Mutating a minibinder against a PRC-barrel protein

The target is a PRC-barrel domain-containing protein from Natronoarchaeum.

Target sequence: MSSLSDAVGSIVVDAAGDRVGVVTDSDGDRLFVRPEPGALDAVASKFGWMEARRDAYPLAPEHVATAGGGTVRLRE

Starting binder sequence: SLERLMKELRKLYYKEKRKAEKLGIDMERGPAGHSEKKEIELMEKNIKKVLKKASDPKLQEIFKEFRKIAKKVMKELA

A model of the two together, with the target as the first chain:
Amino acid sequence: MSSLSDAVGSIVVDAAGDRVGVVTDSDGDRLFVRPEPGALDAVASKFGWMEARRDAYPLAPEHVATAGGGTVRLRE
Amino acid sequence: SLERLMKELRKLYYKEKRKAEKLGIDMERGPAGHSEKKEIELMEKNIKKVLKKASDPKLQEIFKEFRKIAKKVMKELA
Repeated sequence: MSSLSDAVGSIVVDAAGDRVGVVTDSDGDRLFVRPEPGALDAVASKFGWMEARRDAYPLAPEHVATAGGGTVRLRE
Repeated sequence: SLERLMKELRKLYYKEKRKAEKLGIDMERGPAGHSEKKEIELMEKNIKKVLKKASDPKLQEIFKEFRKIAKKVMKELA
């Protein structure tokens, strides 16, 4: 992945292709993802998204399988 | 493509939100779980609420660009 800022605005899908959120920002080291309604429970423990009521949660780049074309796909 | 245009709209939406928040104006998080058409409608509505509270030139500039891209998406959906 050549630039994390290029991912802002992309949808985030899990390995099965189900939409789990949107990339809202980056800080050079991580992406920040706003989860879809109801998606938080499905992915929270895997990515450490345990805080309630955050606007966006950090996603480390090692969890990204592919990025491009407006979509970020997560690793299993 | 539609995916790339929607990505640009969301990028502009969150750029607007970050600018508004630096000015002390809360802006709703982006809508989710909607069709592209409905998502654009809700994003535009939320931006307009912010613009009623501020006359900042940068907010206006970002919204102008948002509307240009929104028109392209609506043509693709037609």

Nothing here is measured: every structure and every effect on binding is a computed prediction.

The first variant carries E3T, in the binder's first helix. The starting design cannot be placed reliably on the target, so E3 has no assignable contacts. Does E3T raise binding?

Prediction: It does. T3 rests against target G70. A short, uncharged side chain may fit beside this glycine loop more easily than glutamate does. The variant becomes the best design so far.

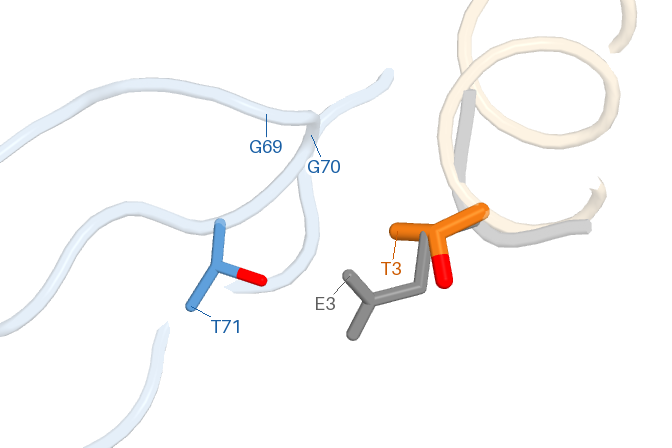
E3T beside target G69, G70 and T71, with the old side chain gray, the new one orange and target residues blue. Here and below, any dashes link polar atoms that lie close in one sampled model; the text follows the consensus of the predictions, so the two can differ.

Binder R4 lies against target G69, and A32, in a binder loop, against target P37. Do R4L and A32F together weaken or strengthen the binder's grip?

Prediction: They strengthen it, and both are carried forward. L4 stays on target G69, while F32 covers target R34 as well as P37. Added nonpolar contact may help, though neither mutation can be credited separately.

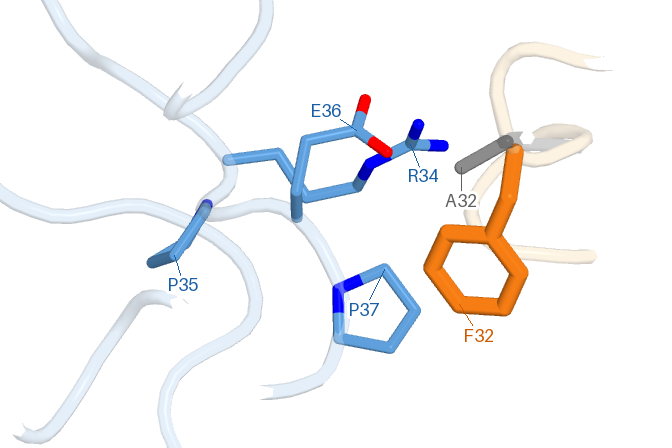
A32F with target R34, P35, E36 and P37.

In the first helix, binder Y14 touches target V22 and T24 and hydrogen-bonds to target R34. Is Y14S likely to harm binding?

Prediction: Yes, severely, and Y14 stays. The variant has no dependable position on the target. Serine keeps a hydroxyl, but is probably too short to reach the arginine or cover the strand as the ring does.

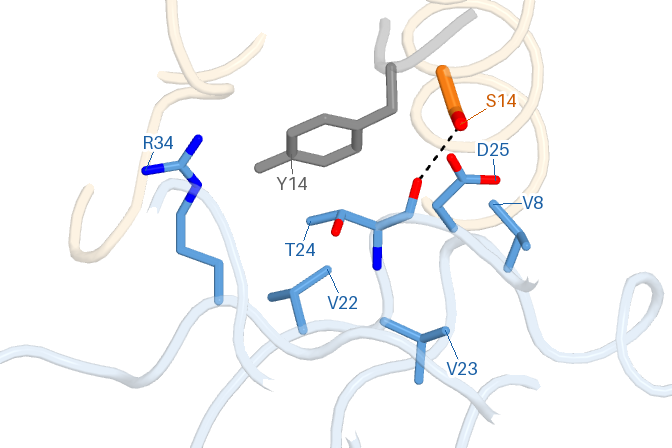
Y14S with target V22, T24, D25 and R34.

Binder R10 lies on target G9 and hydrogen-bonds to its backbone, close to the like charge of target R19. Binder Y14 meets target V22, T24 and R34. Does combining R10Q with Y14F compromise binding?

Prediction: Yes, badly, and neither is kept. No reliable complex emerges. Glutamine is shorter than arginine and phenylalanine lacks the tyrosine hydroxyl, so lost hydrogen bonding at either position could be responsible.

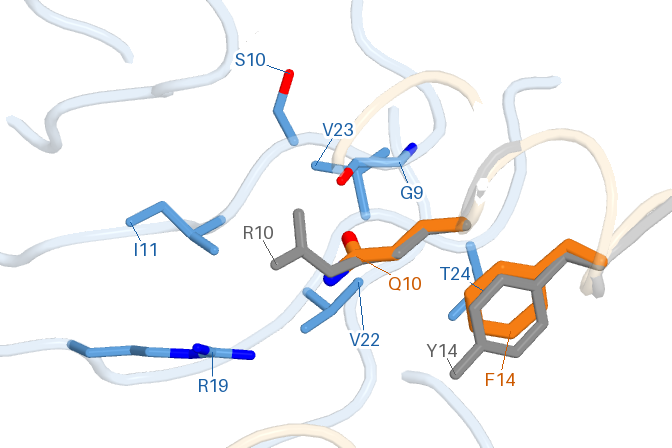
R10Q and Y14F laid onto the earlier design's pose, with target G9, R19, V22 and T24.

Binder T3 touches target G70, and binder F32 covers target R34 and P37. Can you say whether T3P with F32S raises binding?

Prediction: It does, giving a new best design so far. P3 only grazes target G69 and G70. S32 keeps the contact with target P37 and adds a hydrogen bond to target R34. A small acceptor may suit that arginine, and proline is often tolerated near the start of a helix, but the two contributions are not separated here.

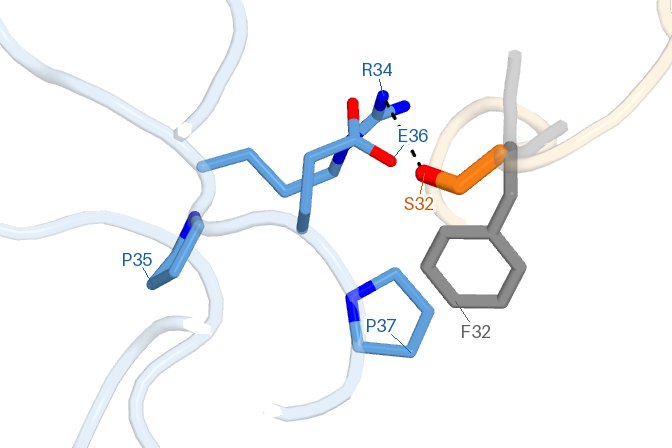
F32S with target R34, E36 and P37.

Binder loop residue R29 touches target R34 and D55, bringing two positive charges close together. Does R29K loosen or tighten the grip?

Prediction: Neither; it is essentially unchanged, and R29 stays. K29 still touches target R34 and forms a salt bridge with target D55. The bridge brings no clear gain, perhaps because exposed charges are already well served by water.

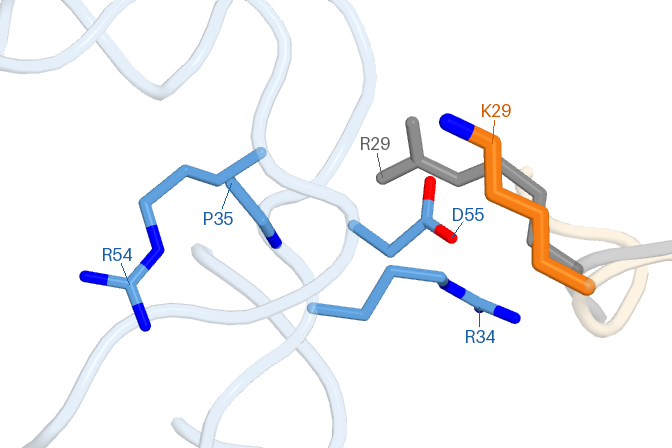
R29K with target R34, R54 and D55.

The next variant pairs R29K with S32F. Binder R29 touches target R34 and D55, while binder S32 hydrogen-bonds to target R34 and rests on P37. Is the pair likely to be harmful?

Prediction: Yes, likely harmful, and it is dropped. K29 again bridges to target D55. F32 spreads over target R19, G21, R34 and E36 without serine's hydrogen bond, and binder K7 loses contact with target A7. Since R29K alone is neutral in the models, S32F is the probable cause in this setting.

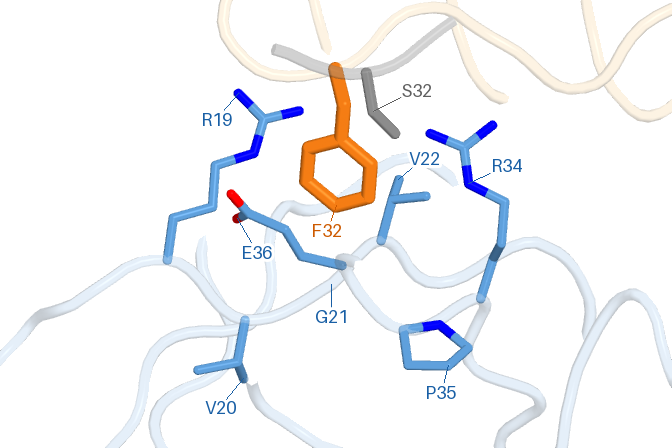
S32F with target R19, G21, R34 and E36.

Binder E16, in the first helix, has no lasting contact with the target, whereas S32 meets target R34 and P37. Do E16F and S32A compromise binding?

Prediction: Yes, binding is compromised, and neither is adopted. F16 finds no steady partner, and A32 only brushes target R34, E36 and P37, although the backbone of binder G33 gains a hydrogen bond to target E36. The cost may come from losing the serine hydroxyl, from an unpartnered nonpolar ring, or both.

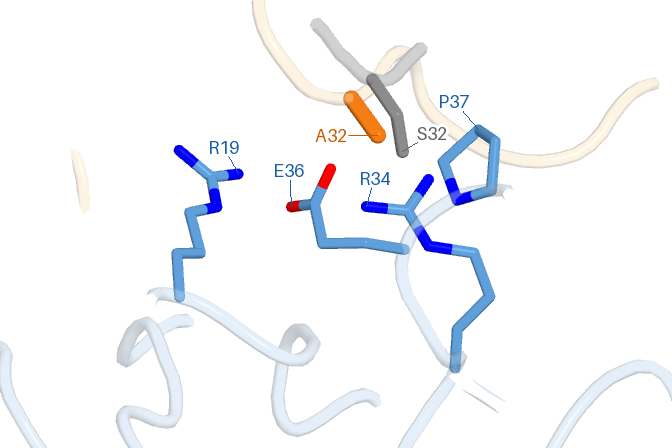
S32A with target R19, R34, E36 and P37.

Binder E65 sits in the third helix, with no persistent target contact. Does E65D raise binding?

Prediction: It doesn't; binding is flat, and E65 stays. D65 does not engage the target either, as seems reasonable for a conservative change away from the interface. Binder K7 loses its contact with target A7 at no evident cost.

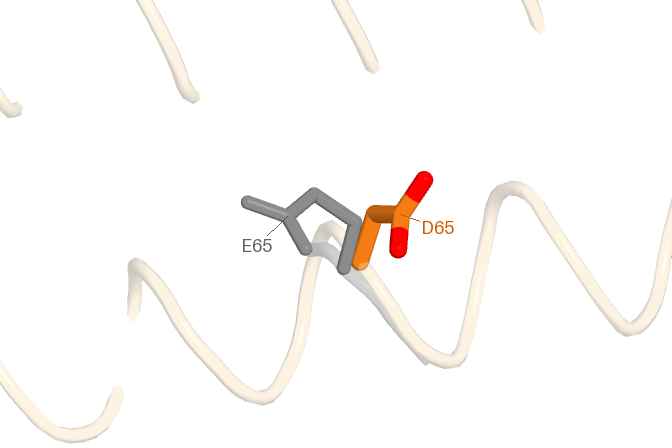
E65D, with no target residue near enough to draw.

Binder R18 lies against target D25, forms a salt bridge with it and hydrogen-bonds to the backbone of target T24. Binder S32 meets target R34 and P37. Would R18H with S32Y weaken or strengthen the grip?

Prediction: It weakens greatly, and both are discarded. H18 scarcely reaches target D25, and Y32 touches target R34 and P37 without the hydrogen bond. Histidine is shorter than arginine and mostly uncharged, and the loss of polar links at both positions plausibly explains the drop.

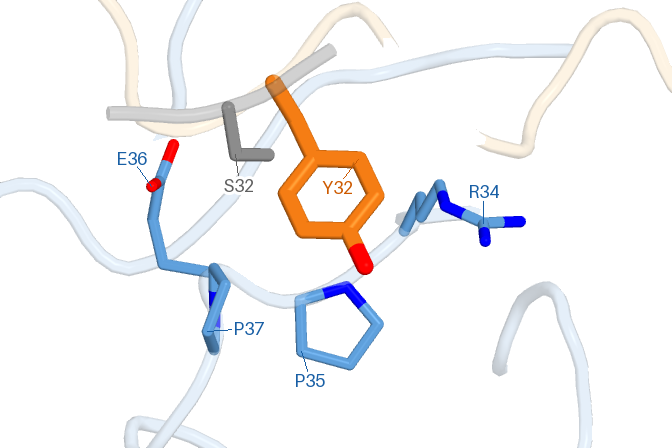
S32Y with target R34, P35, E36 and P37.

Binder P3 grazes target G69 and G70. Binder R10 bonds to the backbone of target G9 and touches target V22, near target R19. Are P3S and R10E together likely to hurt binding?

Prediction: Yes, very much, and the best design so far stands. The variant finds no trustworthy placement. Glutamate might seem a good partner for target R19, but it cannot donate arginine's hydrogen bond to the backbone, which may matter more. A contribution from P3S cannot be excluded.

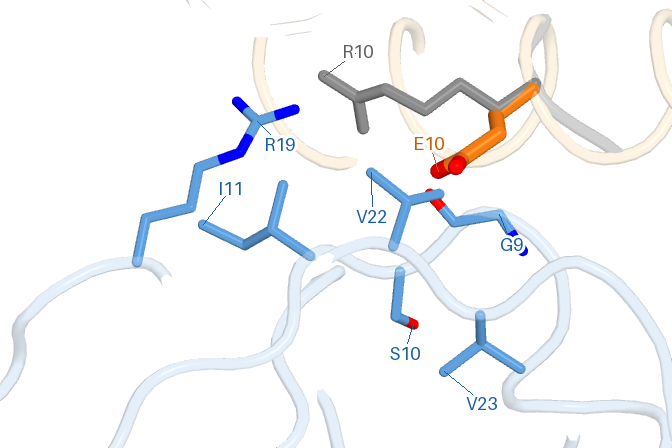
R10E laid onto the earlier design's pose, with target G9, R19 and V22.

Binder R10 engages target G9 and V22, while Y14 rests on target T24 and bonds to target R34. Can you tell whether R10W with Y14L compromises binding?

Prediction: It does, heavily, and neither is kept. The binder's position on the target becomes uncertain. Hydrophobic bulk apparently cannot replace the shape and hydrogen bonding of this pair, although the share of each is unknown.

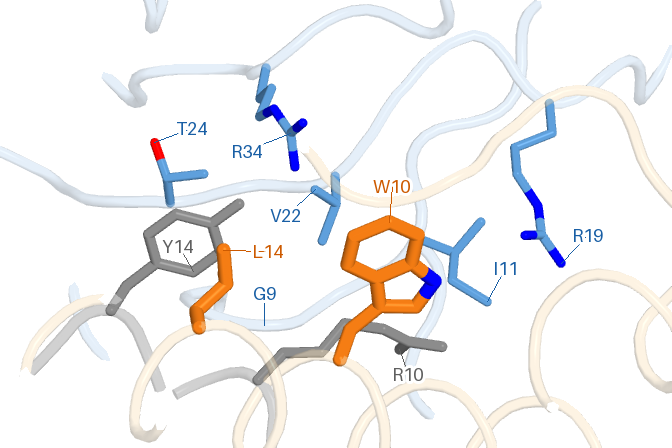
R10W and Y14L with target G9, V22, T24 and R34.

In the first helix, binder L4 touches target G69 and binder K11 lies on target V8. Does L4S with K11E raise binding?

Prediction: It doesn't; it lowers it sharply, and the variant is set aside. S4 only skims target G69 and G70, E11 still lies on target V8, and binder K7 gains a hydrogen bond to that valine's backbone. Reduced packing at position 4 could be to blame, as could added negative charge facing an acidic target.

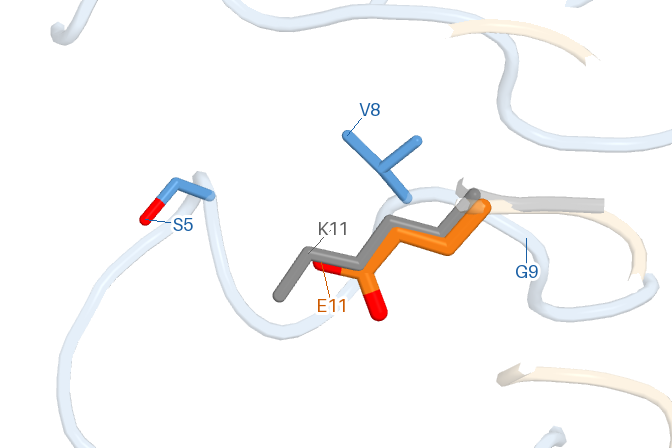
K11E with target S5, V8 and G9.

Binder K7 hydrogen-bonds to the backbone of target D6 and touches target A7, G9 and G70. Binder K11 lies on target V8. Do K7Q and K11R weaken or strengthen the grip?

Prediction: They strengthen it, and both join the best design so far. Q7 hydrogen-bonds to the backbones of target D6 and V8 and to target S10, while nestling against G9, S10 and G70. Binder R11 remains on target V8. Glutamine's amide both donates and accepts hydrogen bonds, which may suit this exposed backbone, though the arginine may also contribute.

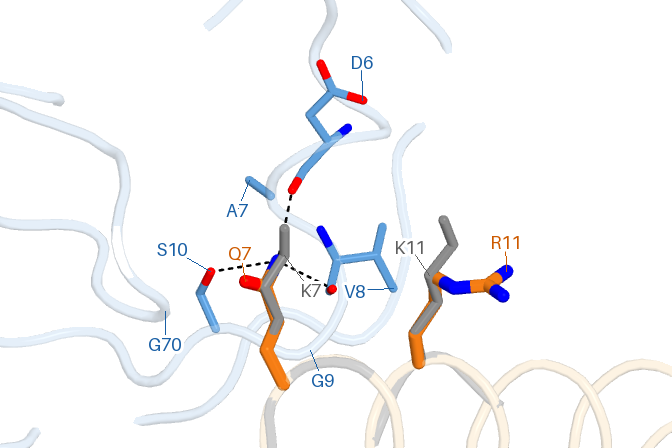
K7Q and K11R with target D6, V8, G9, S10 and G70.

In the binder loop, G30 bonds to target R34 through its backbone, and S32 meets target R34 and P37. Is G30L with S32F likely to be harmful?

Prediction: No, likely neutral, and neither is carried forward. L30 keeps the backbone bond, and F32 lies along target R34 through P37. Binder R10 loses contact with target V22, and binder R29 with target R34. Gains and losses may cancel, suggesting that phenylalanine's effect at position 32 depends on its surroundings.

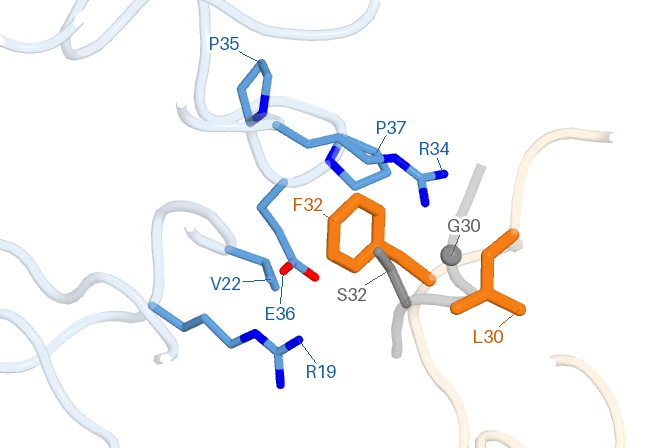
S32F and G30L with target R34, P35, E36 and P37.

Binder R11 rests on target V8, and S32 bonds to target R34 beside P37. Do R11Y and S32M compromise binding?

Prediction: Yes, severely, so both are dropped. Y11 still touches target V8, and M32 reaches target V22, R34, E36 and P37 without serine's hydrogen bond. Binder R10 leaves target V22, and binder K17 loses its salt bridge to target D55. Lost positive charge and polar links may outweigh the wider contact.

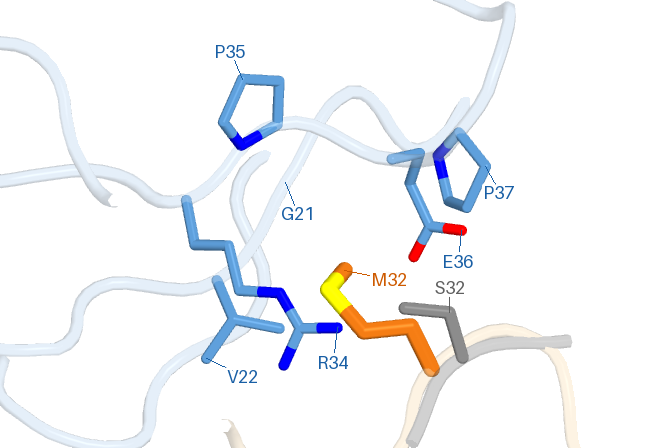
S32M with target V22, R34, E36 and P37.

Binder L4 sits against target G69, and R11 against target V8. Would L4Y with R11I raise binding?

Prediction: It wouldn't; binding falls steeply, and the variant is not kept. There is no reliable bound arrangement, so contacts cannot explain the result. Tyrosine may crowd the glycine loop, while isoleucine removes a positive charge and is less suited to a helix.

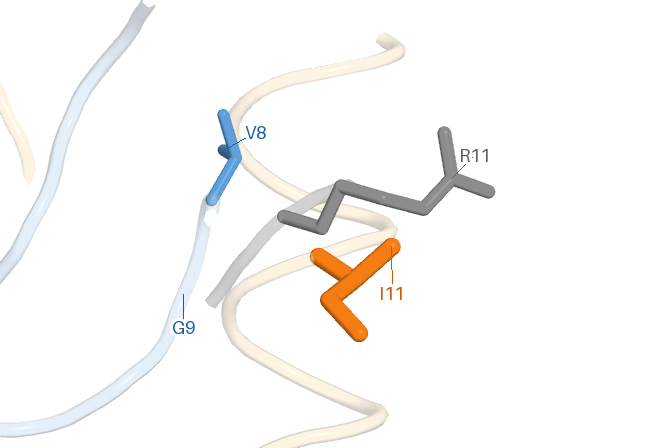
R11I with target V8 and G9.

Binder R18 holds target D25 and the backbone of target T24, while binder loop residue P31 lightly touches target R34. Do R18K and P31V loosen or tighten the grip?

Prediction: They loosen it, and neither is adopted. K18 keeps only the salt bridge to target D25, and V31 has no steady partner. Binder R10 loses its hydrogen bond to target G9, and binder Y14 and G30 lose theirs to target R34, although Y14 now leans on that arginine and binder G33 bonds to target E36. Charge alone may not replace arginine, or removing proline may relax the loop.

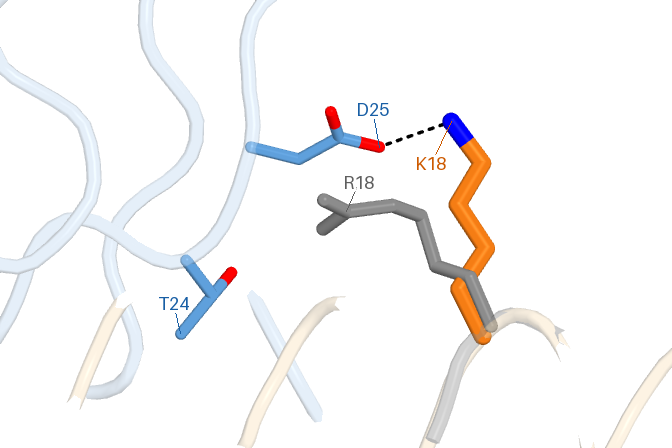
R18K with target T24 and D25.

The best design overall is the variant that introduces K7Q and K11R. It differs from the start by E3P, R4L, K7Q, K11R and A32S, is predicted to bind far better, and has a confidently modelled interface.

Final binder sequence: SLPLLMQELRRLYYKEKRKAEKLGIDMERGPSGHSEKKEIELMEKNIKKVLKKASDPKLQEIFKEFRKIAKKVMKELA

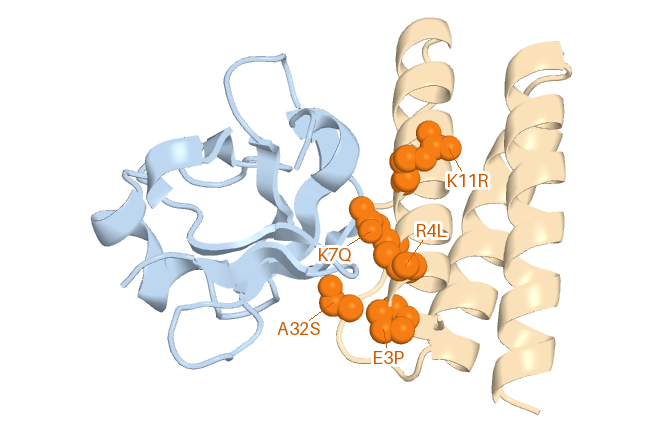
The final complex, with the target pale blue, the binder pale orange and side chains that differ from the start as orange spheres.

The predictions favor a first helix that hydrogen-bonds to the target's exposed backbone. Binder Q7 serves target D6, V8 and S10; binder R10 serves target G9; and binder R18 serves target T24 while pairing with D25. Between the arginines, binder Y14 offers a ring to target T24 and a hydroxyl to target R34, and it is the only one of these four tested alone. The preferred designs also have leucine at position 4 against target G69 and a long, positive side chain at position 11 over target V8.

In the binder loop, the models favor a small hydrogen-bonding residue at position 32, joining the backbone of G30 in holding target R34. Positive side chains at binder positions 17 and 29 meet target D55, with arginine and lysine about equal at 29.

The predictions argue against shrinking Y14 to serine. With less certainty, because the mutations come in pairs, they also argue against replacing L4, R10 or R18, or removing the positive charge at position 11. Bulky residues at position 32 often touch more of the target, yet no variant that trades the serine for one improves predicted binding.